Redesigning a nanobody against a plasmid stabilization protein

The target is a plasmid stabilization protein from Novosphingobium. The site considered here is a mostly helical surface, with a few residues from strands and a loop.

Target sequence: MGMTGSEPDVWTIIRKPKAIDDLAAIWLYLAEHGDDLADRWIDRIDEGVGRLAEYPKAGAGRAILADDLRVWPVPPYLILYRLDESARIVDILRIVDGRRDVGKLLT

Starting nanobody: QVQLVETGGGLVQPGGSLRLSCTASGFFFGFSALNWVRQAPGKGLEWLSGINGLGGNIYYADSVKGRFTISRDNAKNTLYLQMNSLQPDDTAVYFCAKSRRGPRAGSRDIGELEYWGQGTQVTVSS

Predicted complex (target, then binder):
Amino acid sequence: MGMTGSEPDVWTIIRKPKAIDDLAAIWLYLAEHGDDLADRWIDRIDEGVGRLAEYPKAGAGRAILADDLRVWPVPPYLILYRLDESARIVDILRIVDGRRDVGKLLT
Amino acid sequence: QVQLVETGGGLVQPGGSLRLSCTASGFFFGFSALNWVRQAPGKGLEWLSGINGLGGNIYYADSVKGRFTISRDNAKNTLYLQMNSLQPDDTAVYFCAKSRRGPRAGSRDIGELEYWGQGTQVTVSS
Repeated sequence: MGMTGSEPDVWTIIRKPKAIDDLAAIWLYLAEHGDDLADRWIDRIDEGVGRLAEYPKAGAGRAILADDLRVWPVPPYLILYRLDESARIVDILRIVDGRRDVGKLLT
Repeated sequence: QVQLVETGGGLVQPGGSLRLSCTASGFFFGFSALNWVRQAPGKGLEWLSGINGLGGNIYYADSVKGRFTISRDNAKNTLYLQMNSLQPDDTAVYFCAKSRRGPRAGSRDIGELEYWGQGTQVTVSS
């Protein structure tokens, strides 16, 4: 594939420190029940994050949490992110368990 | 997409030192287990060292233990290999590789390494 001067087809994913900490906590929790299980879920979550490079606006807005916050599900997990449209950046802010953690973010 | 790019290879005299770098993108770097592997001319792949994600353990092949040091800088998404006391039989292409799964490295099984860089040449010659 040749290099072109056109704008990129995909956005840049930035994985913020809290999202990395969230992923580590998820892995550690799941690994109590087996490393293979934990690994498969991390792969699924990372694949979900990667899709936002092509489809940055796929996630639903959550104005109740924050005006510019978007949520992309990888059930039972939610990827919380923001867009910087001018820079074409997807900032991955948090990765939470949708059954337990979302309410705590409101408080 | 996962990318791994090695730099820092070159020509060095026996007894010398080099520090290799591997810059990574497209995955959660600090979470991932990473490895160094080399291939000498006309030889197969040799696993050298691995470092777990999440601040985990470090492992070395006996052939390099004590001379090579693996490390990572998660803020820079960069894996390092400090190579000391280099000898002619260390001449090889050196690869950075990401383990197939999770934060565990530790596999001496080359088949568990899913993503590879393009390699950097290290030549030790008098």

All structures and binding effects described here come from computation, and none from measurement. Numbering runs sequentially along each chain, without an antibody scheme. Replacements are always in the binder, whose binding loops are CDR1, CDR2 and CDR3. Each step begins from the best design so far and is compared with it.

Problem 1. The starting nanobody has no reliably modelled position on the target, so its contacts are unknown. What does G26Q/L54F, in CDR1 and CDR2, do?

Solution. Predicted binding is reduced, and the pair is dropped. The placement stays uncertain, leaving no contacts to explain why.

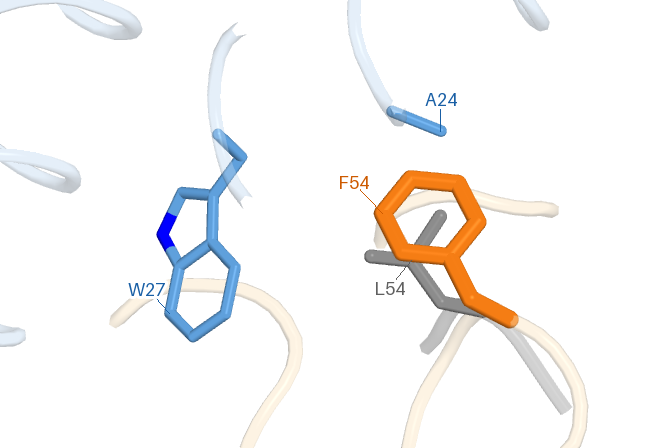
L54F is shown with target A24 and W27, with the old side chain gray, the new one orange and target residues blue. Each close-up shows one of several predicted models, with close polar atoms joined by dashes; only those that persist from model to model count as bonds in the text.

Problem 2. P103 in CDR3 likewise has no known partner. How does P103A fare?

Solution. It underperforms in silico, so proline stays. Alanine may loosen the loop, but there is still no dependable complex to inspect.

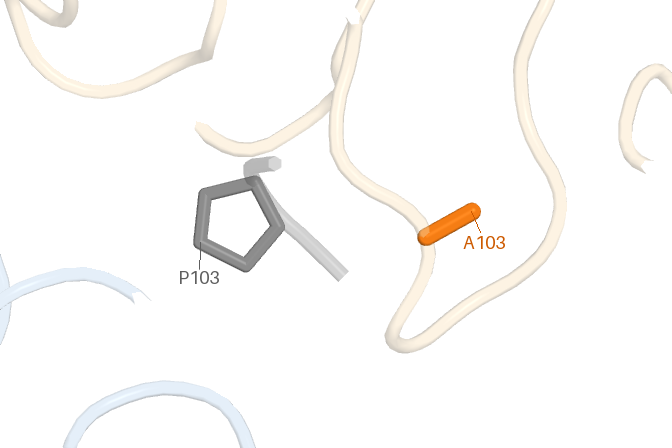
P103A is shown, with no target residue near enough to draw.

Problem 3. L54M/G55R changes neighbors in CDR2, neither with established contacts. What follows?

Solution. Predicted binding is greatly improved, and both replacements are kept. A well-defined complex appears, with M54 against target A24 and W27, while R55 lies along W27 and forms a salt bridge with target D35. Arginine plausibly suits this spot because it can both cover an aromatic ring and pair with an acid, while flexible methionine can fit the adjoining nonpolar surface. This step does not separate their contributions.

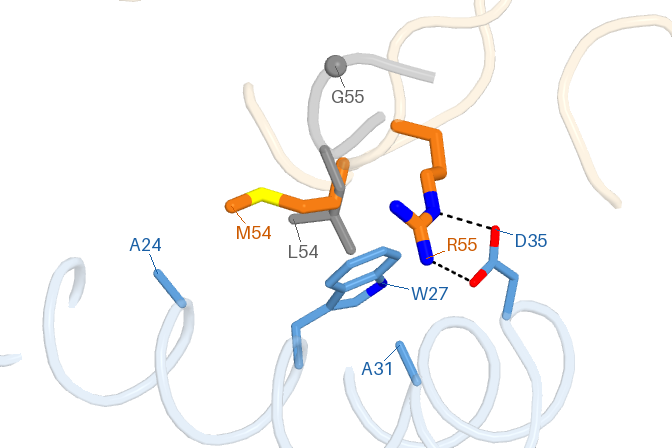
L54M/G55R is shown with target A24, W27, A31 and D35.

Problem 4. F28 in CDR1 nestles among target R15, I20, L23, D46 and I95, with a backbone hydrogen bond to D46. R104 in CDR3 pairs with target D36. What does F28N/R104E do?

Solution. It is computed to be strongly unfavorable and is discarded. The binder no longer settles into a reliable position. Losing a hydrophobic ring, putting an acid beside target acids, or both could be responsible.

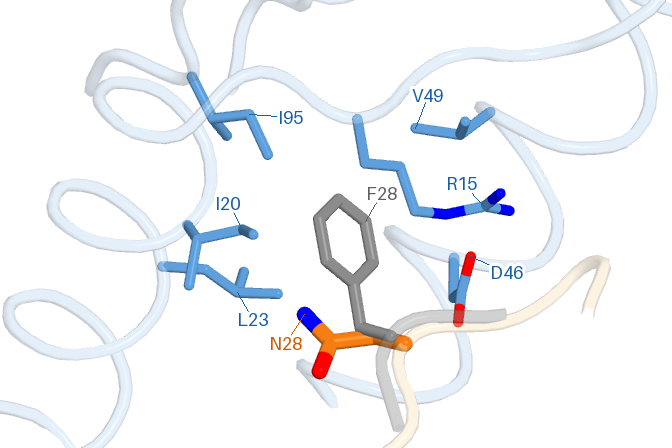
F28N is shown with target R15, I20, L23, D46, V49 and I95.

Problem 5. R101 in CDR3 only grazes target D43 and E47. What is the effect of R101P?

Solution. It is expected to enhance affinity and is carried forward. P101 rests against target D39 and D43. R55 loses its close packing with target D35, G102 its backbone hydrogen bond to D43, and R104 its salt bridge with D36. Proline may make up for these losses by stiffening the loop in a shape that fits the helix.

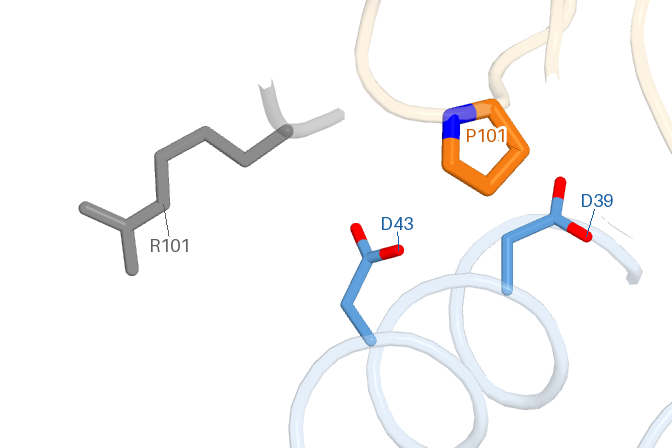
R101P is shown with target D39 and D43.

Problem 6. F27 in CDR1 brushes target R15 and D46, while F28 fills its patch, which now includes target V49. How does F27D/F28N compare?

Solution. Predicted binding is sharply reduced, and both phenylalanines stay. No trustworthy complex remains. Small polar side chains probably cannot stand in for the rings, though the cost of each is unresolved.

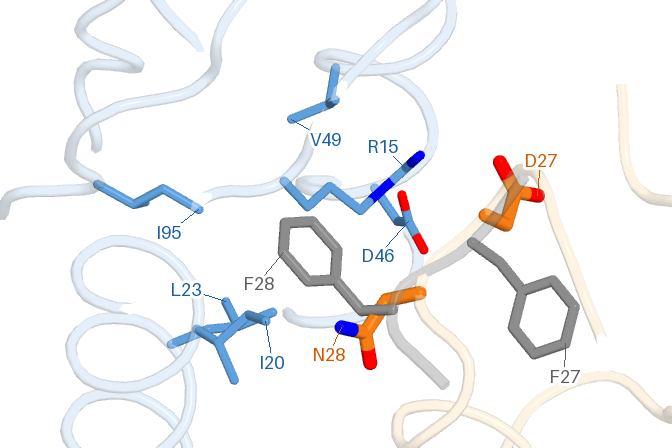
F27D/F28N is shown with target R15, I20, L23, D46, V49 and I95.

Problem 7. R108 in CDR3 makes no lasting contact with the target. Does R108G matter?

Solution. Predicted binding is essentially unchanged, and the replacement is not adopted. Glycine finds no partner either, although R55 regains its packing with target D35. The side chain at 108 seems to contribute little.

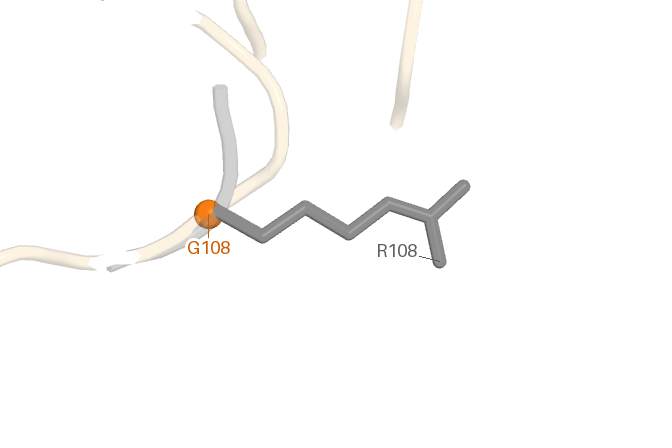
R108G is shown, with no target residue within drawing range.

Problem 8. Neither G106 nor G111 in CDR3 touches the target consistently. What comes of G106E/G111N?

Solution. The pair outperforms the best design so far in silico and is kept. Neither new residue engages the target steadily, but G102 recovers its backbone hydrogen bond to target D43, and R104 now leans on target D39 and forms a salt bridge with D43. P103 leaves target D36. The benefit is probably indirect, with one or both replacements restricting a flexible loop.

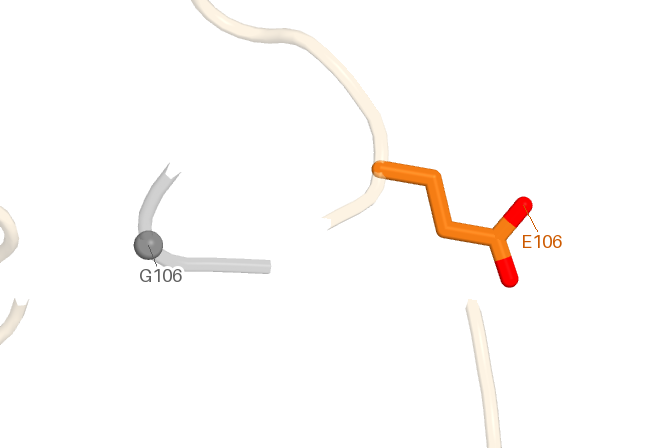
G106E is shown, with no target residue close enough to include.

Problem 9. F28 sits in its largely nonpolar patch, and R104 meets target D39 and D43. What happens with F28Y/R104K?

Solution. It is expected to reduce affinity greatly and is set aside. The binder's placement becomes uncertain even though both replacements are conservative. The patch may not accommodate tyrosine's hydroxyl, or lysine may fail to reproduce arginine's broad hydrogen-bonding group.

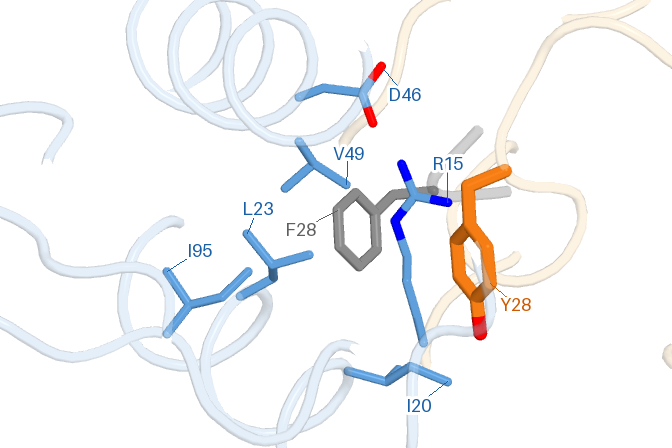
F28Y is shown with target R15, I20, L23, D46, V49 and I95.

Problem 10. F28 has the same neighbors, and R55 spans target W27 and D35. How does F28K/R55N fare?

Solution. It underperforms badly in silico and is rejected. There is no longer a convincing complex. Lysine would bring a charge among nonpolar residues, and asparagine cannot form a salt bridge, so either could be costly.

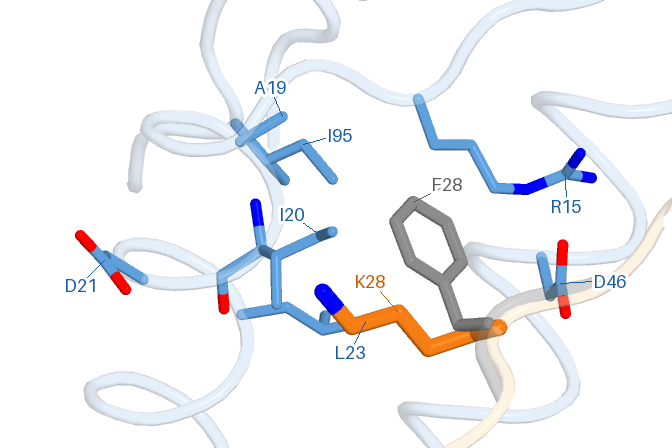
F28K is shown with target R15, A19, I20, D21, L23, D46 and I95.

Problem 11. F27 has only glancing contact with target R15 and D46. What does F27K do alone?

Solution. Predicted binding is greatly reduced, so F27 remains. The binder loses its defined position, which such light contacts do not explain. The ring may help shape CDR1 and present neighboring F28.

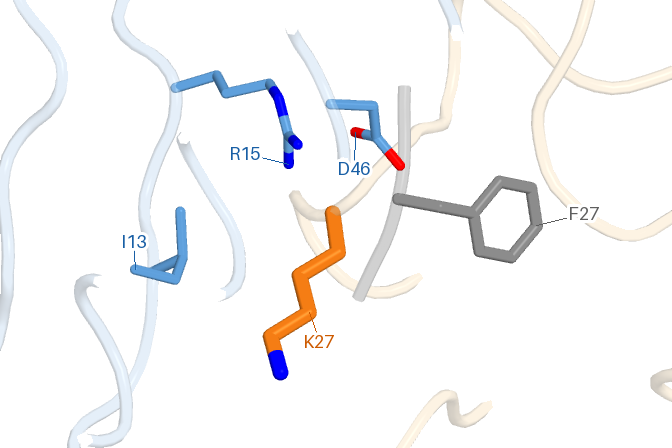
F27K is shown with target I13, R15 and D46.

Problem 12. R104 lies against target D39 and pairs with D43, while S107, also in CDR3, has no regular partner. What about R104K/S107Y?

Solution. The pair is computed to be highly unfavorable and is dropped. Neither K104 nor Y107 holds a target contact, though R55 again fits against target D35. Losing the arginine's interactions is a plausible cause, but tyrosine could also disturb the loop.

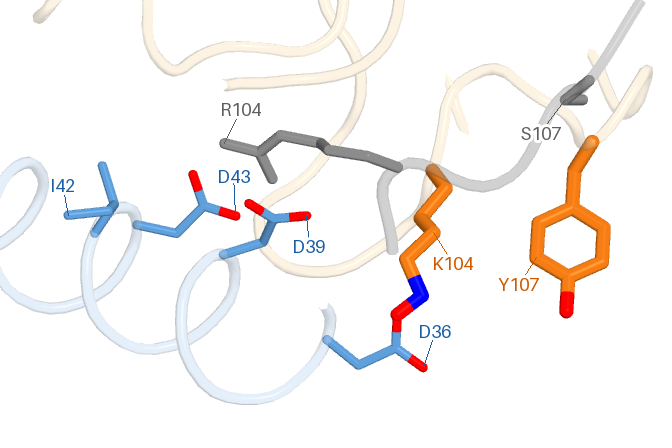
R104K/S107Y is shown with target D36, D39, I42 and D43.

Problem 13. R55 covers target W27 and forms a salt bridge with D35. What is the effect of R55I?

Solution. A large reduction in affinity is expected, and arginine is retained. The binder cannot be placed reliably. This single replacement shows that the predictions depend on R55, probably because a short, branched, neutral side chain lacks its reach and charge.

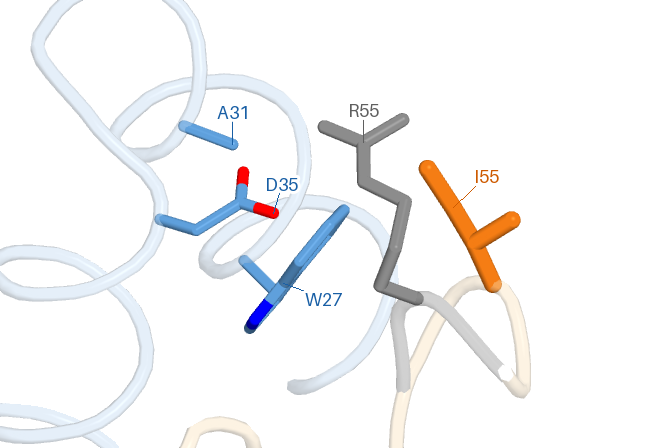
R55I is shown with target W27, A31 and D35.

Problem 14. L34 in CDR1 has no persistent target contact, and R104 engages target D39 and D43. How does L34M/R104K compare?

Solution. It underperforms by a wide margin in silico and is not kept. M34 stays out of the interface, while K104 forms salt bridges with target D36 and D39. F31 gains contact with target I20 and R55 packs closer to D35, but the bonds from positions 102 and 104 to target D43 vanish. Holding D43 may matter more here than pairing with just any acid, although M34 could have its own effect on the fold.

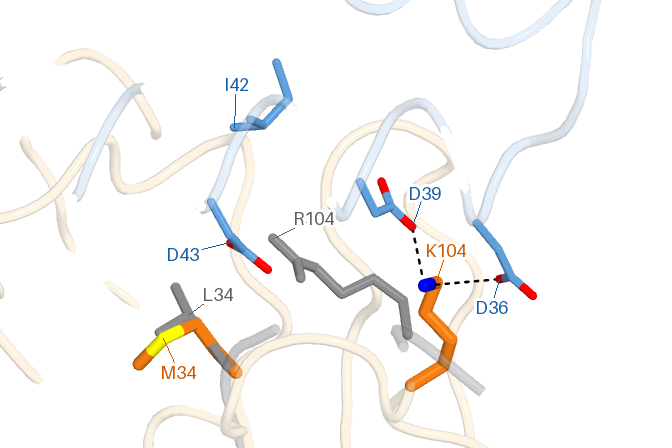
L34M/R104K is shown with target D36, D39, I42 and D43.

Problem 15. M54 touches target A24 and W27, and R55 touches W27 and D35. What does M54Y/R55A bring?

Solution. Predicted binding is much reduced, and the pair is discarded. The binder shifts, with Y54 meeting target I20 and A24 and hydrogen bonding to D21, while A55 has no stable partner. In CDR3, R100 pairs with target D39, P101 reaches I42 and P103 reaches W27. However, the backbone hydrogen bonds from G26, F28 and G102 to target R15, D46 and D43 are lost. The new contacts apparently cannot make up for these and the missing arginine.

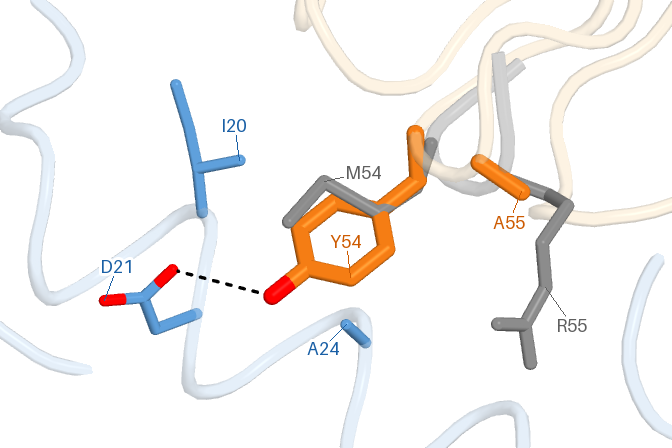
M54Y/R55A is shown with target I20, D21 and A24.

Problem 16. F31 in CDR1 rests on target L23, A24 and I42, and R104 on D39 and D43. What follows from F31W/R104E?

Solution. It is computed to be very unfavorable, so neither replacement is kept. No clear binding position survives. Tryptophan may be too bulky, glutamate may be repelled by the target's aspartates, or both.

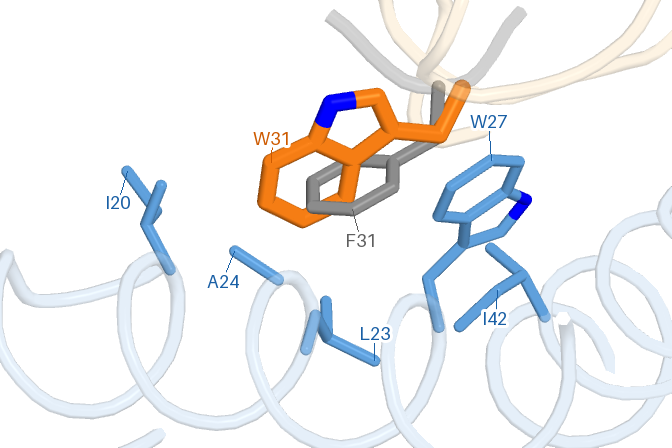
F31W is shown with target I20, L23, A24, W27 and I42.

Problem 17. F27 skims target R15 and D46, and G102 makes a backbone hydrogen bond to target D43. How does F27L/G102D fare?

Solution. It is expected to reduce affinity substantially and is rejected. The binder sits differently, with L27 lacking a steady contact and D102 against target W27. An aspartate may be crowded or repelled near target D43, and leucine, like the other residues tried at 27, lacks the ring that may support CDR1.

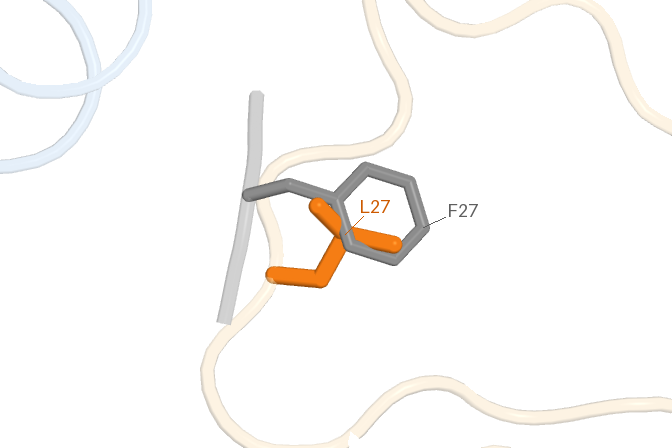
F27L is shown, with no target residue near enough to appear.

The best design overall comes from step 8 and carries L54M/G55R/R101P/G106E/G111N. Its predicted binding is greatly improved over the start, and its interface is modelled with confidence.

Final sequence: QVQLVETGGGLVQPGGSLRLSCTASGFFFGFSALNWVRQAPGKGLEWLSGINGMRGNIYYADSVKGRFTISRDNAKNTLYLQMNSLQPDDTAVYFCAKSRPGPRAESRDINELEYWGQGTQVTVSS

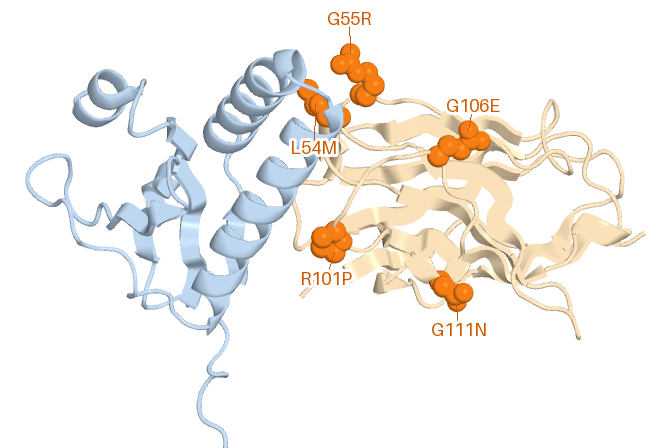
The final complex is shown with the target pale blue, the binder pale orange and side chains that differ from the start as orange spheres.

Against this target, the predictions favor a binder that covers the nonpolar surface and reaches the nearby acids with arginines. In CDR1, that means F28 against target I20, L23, V49 and I95, F31 against target L23, A24 and I42, and backbone hydrogen bonds to target R15 and D46, with F27 retained despite its light contact. In CDR2, they favor flexible, nonpolar M54 beside target A24 and W27, and R55 spanning W27 and D35. In CDR3, they favor P101, G102 and R104 gathered around target D43, with the E106/N111 pair perhaps shaping the loop.

The predictions disfavor lysine at binder position 27 and isoleucine at 55, each tested alone. Evidence from paired replacements also argues against polar or charged groups at 28, larger rings at 31 or 54, acids at 102 or 104, and even lysine in place of R104.